# Minibinder Mutations Against a Bacteroidales General Stress Protein

Target, a general stress protein from Bacteroidales (possibly one domain of it): MKQRICQSCGMSMPTDDLLGTHGNGCLCTEYCYHCFQKGFFTNSSLEEQIELNIQPESLNAFNKASGTHFTKEEAAEGLHKFLPTLKRWMPIKKQAEWVLEQCGYIILSTVSENGYPRPVAIDILRHTGISILWMTTGLSTEKVKHIRQNTKAGVCFVHEADSITLTGKVEIQTDAETRQNFWQDYMLHYFPLGINDPDYCILCFHTEEATLWIDRKFERIVL

Starting binder: NDAANLSPGTEGLAQIFAIYLLFKNRPEGEPLTEREEENVEEITNLVVQAGNRGKYKEIFRVLKRFAKGELSLEEVVEELKEIAQ

All structures and binding effects here are computed predictions and may be mistaken.

## The central hydrophobic patch and its rim

Is the mutant with F to V at position 17 a downgrade from the starting binder?

Prediction: Yes, a downgrade. Binder F17, on helix 1, rests against target L59, F62, F70 and A75. Valine yields no reliable model of the complex, so the cause is uncertain, but its short, branched side chain probably cannot fill this hydrophobic patch. The starting binder remains the template, the best design so far, on which each mutant is built.

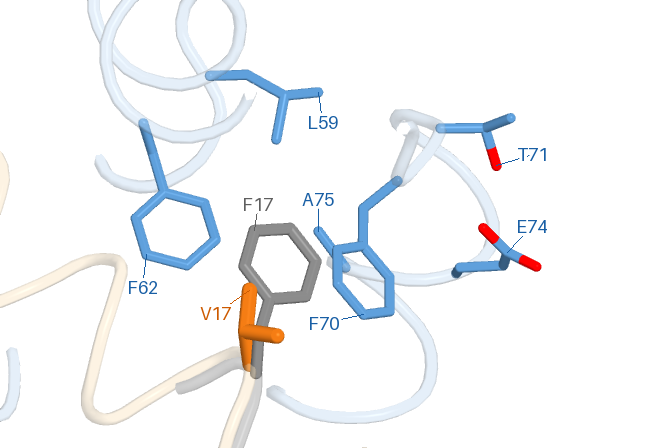
F to V at binder position 17, with the old side chain in gray, the new one in orange, and target residues including L59, F62, F70 and A75 in blue. Each close-up shows one of several predicted models, with close polar atoms joined by dashes; the text counts only contacts that most of the models share.

Is it correct that the mutant with K to Q at position 64 outperforms the template?

Prediction: No, performance is on par. On binder helix 3, lysine only grazes target G67 and T68, and glutamine grazes T68. Binder N45 also loses contact with target Q3. The charge at this peripheral position seems to matter little, and the template keeps K64.

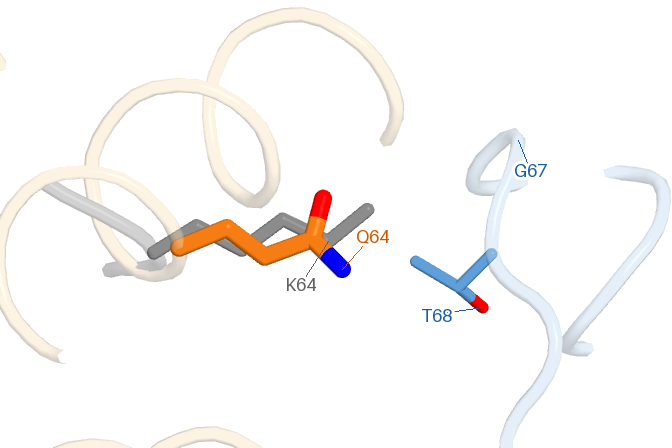
K to Q at binder position 64, with target G67 and T68.

Does I to Y at position 19 raise binding?

Prediction: It does. On binder helix 1, isoleucine touches target F82, while tyrosine reaches both F82 and T85. Binder F17 also gains contact with target E74. The larger ring may help in this template by covering more of the target helix. Y19 is carried forward.

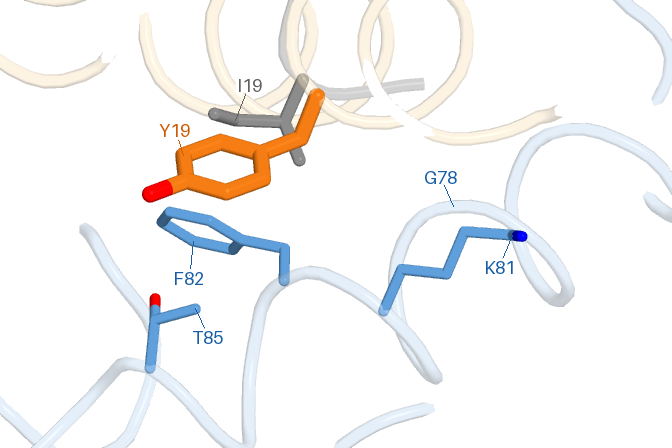
I to Y at binder position 19, with target G78, K81, F82 and T85.

What is the effect on binding of F to L at position 60?

Prediction: Neutral. From binder helix 3, phenylalanine meets target F62, S66, T68 and F70, whereas leucine keeps only F62 and F70. The binder shifts, bringing its Y56 against target F62 and losing contacts at its Y20 and K57. Hydrophobic contact with the target's rings may be enough here. The template keeps F60.

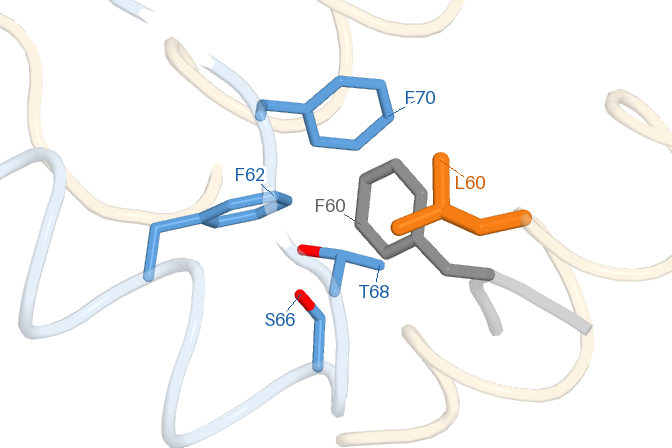
F to L at binder position 60, with target F62, S66, T68 and F70.

## Around the ends of helix 1

Is the mutant with G to R at position 9 a weaker or stronger partner for the target?

Prediction: Stronger, it appears. Glycine, near the start of binder helix 1, makes no lasting contact, while arginine reaches target Q55. The binder also shifts, so that its L6 meets target A65 and its T10 hydrogen-bonds to target S58, though its Y20 leaves target G78. A long polar side chain plausibly suits this polar edge, and the shift may contribute. R9 joins the template.

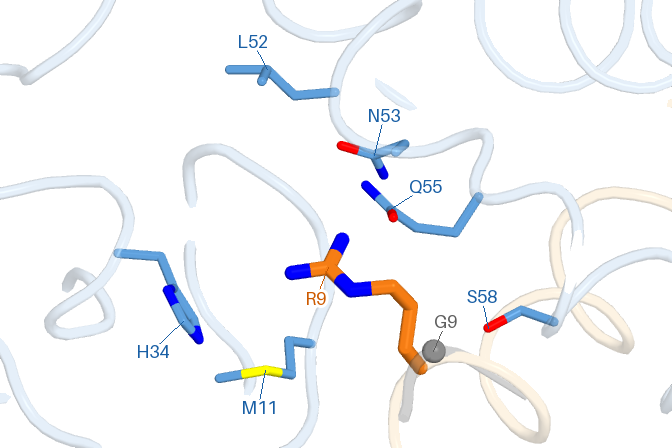
G to R at binder position 9, with target M11, N53, Q55 and S58.

What is the expected affinity change for Y to I at position 19?

Prediction: None to speak of. The restored isoleucine keeps target K81 and F82 but gives up T85, while binder K64 gains target T68. Tyrosine's earlier advantage does not show with R9 present, suggesting that a side chain's value depends on the rest of the interface. Y19 stays.

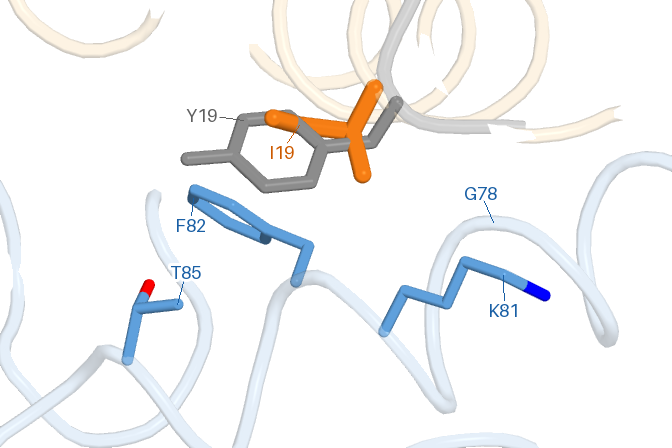
Y to I at binder position 19, with target K81, F82 and T85.

Should K to E at position 24 be considered a downgrade from the template?

Prediction: No, essentially a lateral move. In this binder loop, neither lysine nor glutamate holds a steady contact with the target, which probably explains why reversing the charge does so little. The template keeps K24.

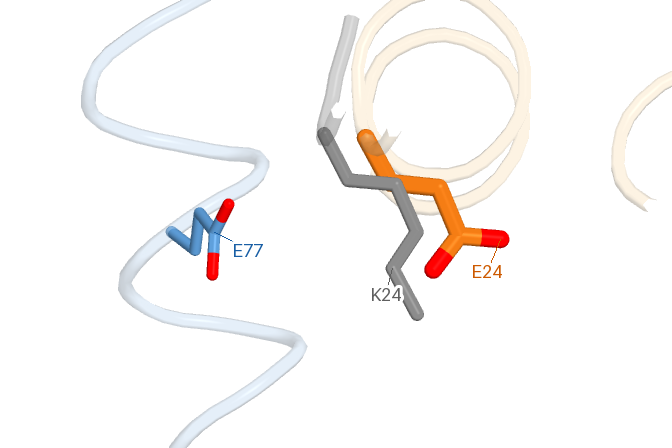
K to E at binder position 24, with target E77.

## Around target F62 and the target's N-terminus

Is it correct that combining F to W at position 17 with F to H at position 60 outperforms the template?

Prediction: No, it underperforms by a wide margin. In the template, binder F17 and F60 both press against target F62 and F70. The mutant cannot be placed on the target with confidence. Tryptophan may crowd the patch, and histidine may be too polar for it, but their effects cannot be separated. Neither mutation is kept.

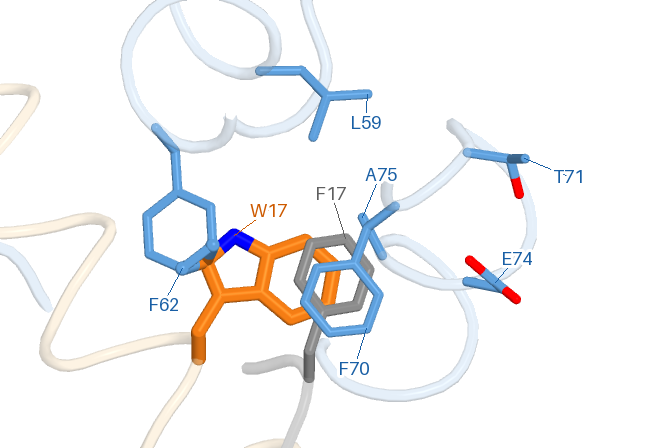
F to W at binder position 17, with target L59, F62, F70 and A75.

Does Y to W at position 56 raise binding?

Prediction: It doesn't; binding is flat. Either ring on binder helix 3 lies against target F62, A65 and S66. Tryptophan finds no new partner, so tyrosine apparently covers the available surface already. Y56 stays.

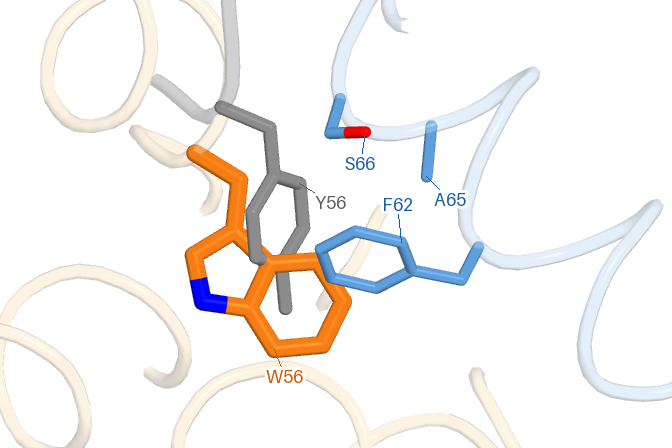
Y to W at binder position 56, with target F62, A65 and S66.

What is the effect on binding of F to M at position 17 together with V to Q at position 48?

Prediction: Positive. Binder M17 keeps the ring's contacts with target F62, F70, E74 and A75, though not L59. On binder helix 2, Q48 settles against target Q3, which valine only brushes. Binder Y20 regains target G78, while binder T10 loses its packing against target S58. Flexible methionine may fit the patch more comfortably, and glutamine's reach may help, but neither can be credited alone. Both enter the template.

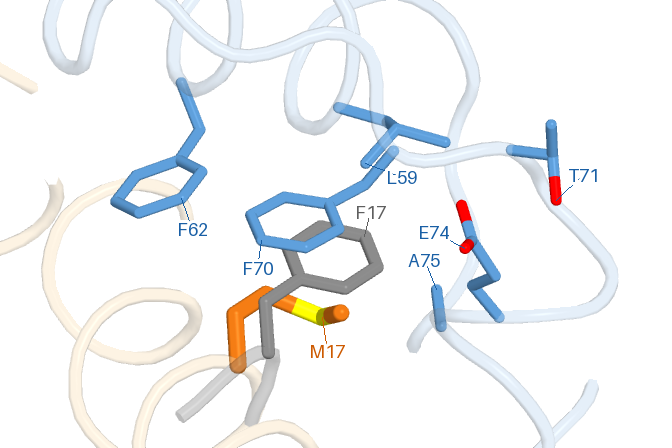
F to M at binder position 17, with target F62, F70, E74 and A75.

## The polar edges

Is the mutant with R to T at position 9 a weaker or stronger partner?

Prediction: Weaker, it appears. In this template, binder R9 skims target M11, H34, L52, N53, Q55 and S58, while threonine holds no lasting contact. Binder L6 loses target A65, and binder P8 loses target M11 and L18. New contacts from binder S7 and P8 to target Q55 and N53 seem not to compensate. Arginine's reach may help seat this end of the helix, and R9 stays.

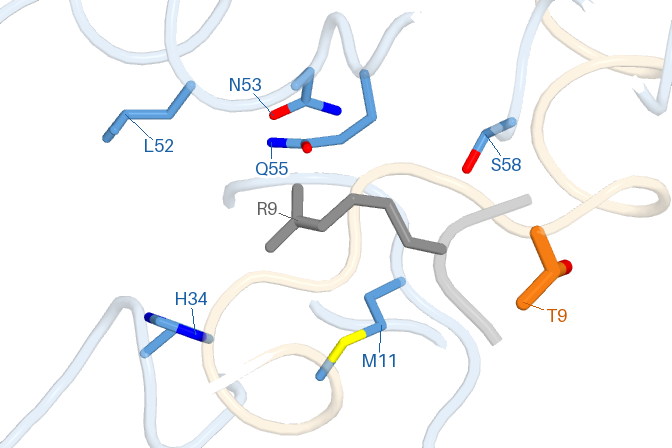
R to T at binder position 9, with target M11, H34, Q55 and S58.

What is the expected affinity change for Q to I at position 48?

Prediction: Little or none. Both side chains lean on target Q3, and binder T10 recovers its packing against target S58. Glutamine's amide therefore looks dispensable here, although the template keeps Q48.

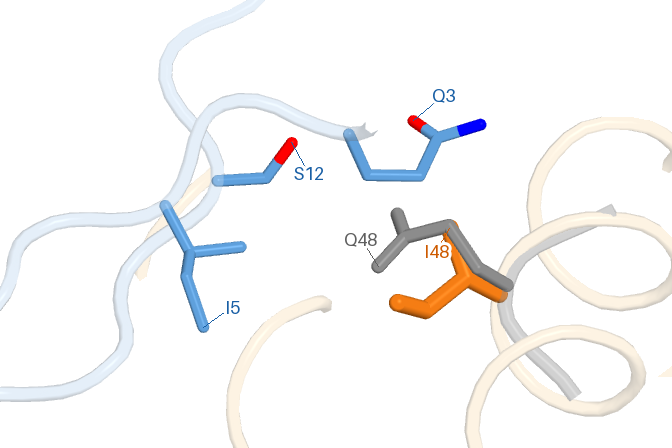
Q to I at binder position 48, with target Q3, I5 and S12.

## Along the face of helix 1

Is the mutant with Q to L at position 15 a downgrade from the template?

Prediction: No, an upgrade. Both side chains contact target F82, but nonpolar leucine is probably a better match for that ring than a polar amide. Binder R9 and T10 also gain packing against target S58, while binder Y20 loses target G78. L15 is carried forward.

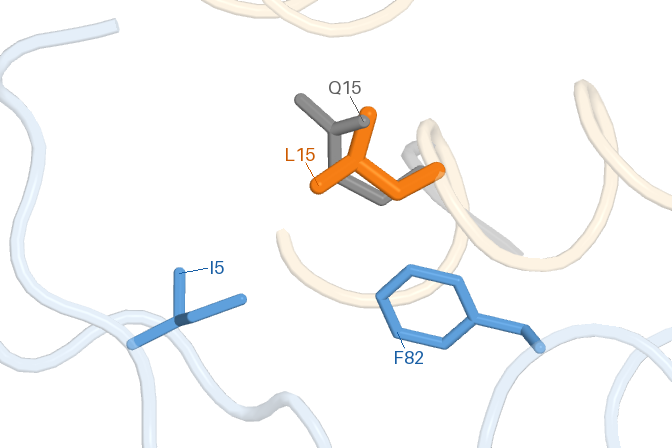
Q to L at binder position 15, with target I5 and F82.

Is it correct that the mutant with I to G at position 16 outperforms the template?

Prediction: No, the two are on par. Binder I16 sits against target G78, L79 and F82, which glycine hardly reaches. Elsewhere, binder R9 gains target L52, and binder E11 gains a hydrogen bond to the backbone of target S12 as binder P8 loses its own. Glycine removes packing and usually destabilizes helices, and the contacts do not clearly explain why it is tolerated. I16 stays.

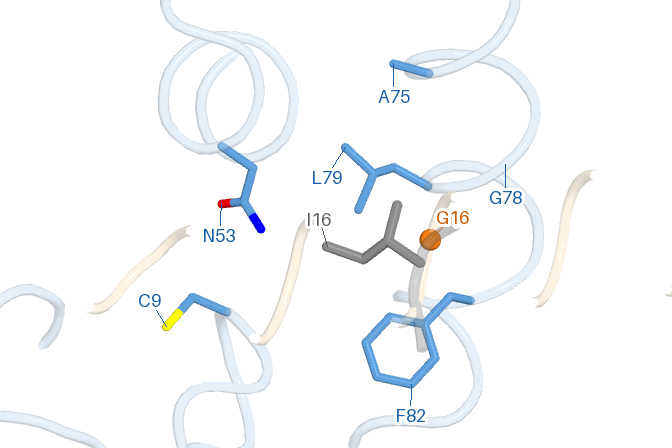
I to G at binder position 16, with target G78, L79 and F82.

Does A to Y at position 3, combined with R to L at position 9, raise binding?

Prediction: It doesn't; it lowers it. In the binder's opening loop, A3 grazes target A65, while Y3 finds no steady partner. Binder R9 lies against target M11, Q55 and S58, whereas L9 only brushes M11 and S58. Binder L6 and Y56 lose contacts, while binder L15 and Y20 gain others. Losing arginine is a plausible cause, given the threonine mutant, but Y3 may share the blame. Neither mutation is kept.

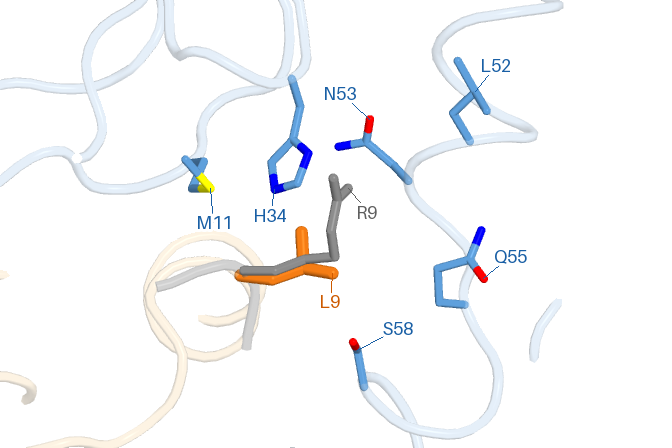
R to L at binder position 9, with target M11, Q55 and S58.

## The whole interface

The best design is predicted to bind far better than the starting binder. It carries G to R at position 9, Q to L at position 15, F to M at position 17, I to Y at position 19 and V to Q at position 48.

Its sequence: NDAANLSPRTEGLALIMAYYLLFKNRPEGEPLTEREEENVEEITNLVQQAGNRGKYKEIFRVLKRFAKGELSLEEVVEELKEIAQ

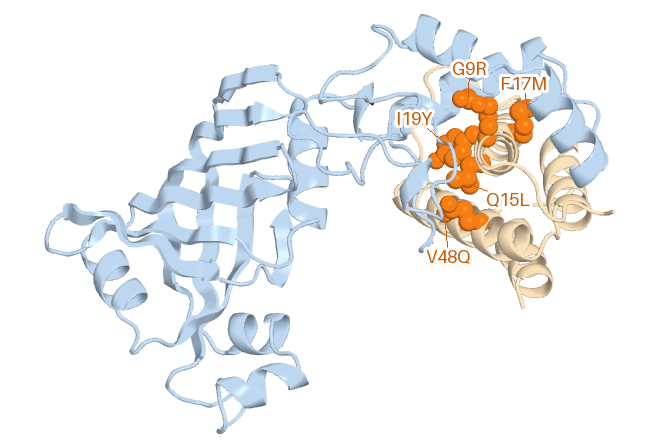
The final complex, with the target in pale blue, the binder in pale orange and the side chains that differ from the start as orange spheres.

The predictions favor a binder that covers target F62 and F70 with hydrophobic side chains from helices 1 and 3. Binder position 17 suits phenylalanine or methionine, the latter favored when introduced alongside Q48. Position 60 accepts phenylalanine or leucine, and position 56 tyrosine or tryptophan. Against target F82, the predictions favor leucine over glutamine at binder position 15, with tyrosine at 19, or isoleucine once R9 is present. Near target Q55 and S58, they favor long, polar arginine at binder position 9.

Binder positions 16, 24, 48 and 64 tolerate the single mutations tried. The choices to avoid, by these predictions, are valine at 17, glycine or threonine at 9, W17 paired with H60, and Y3 paired with L9.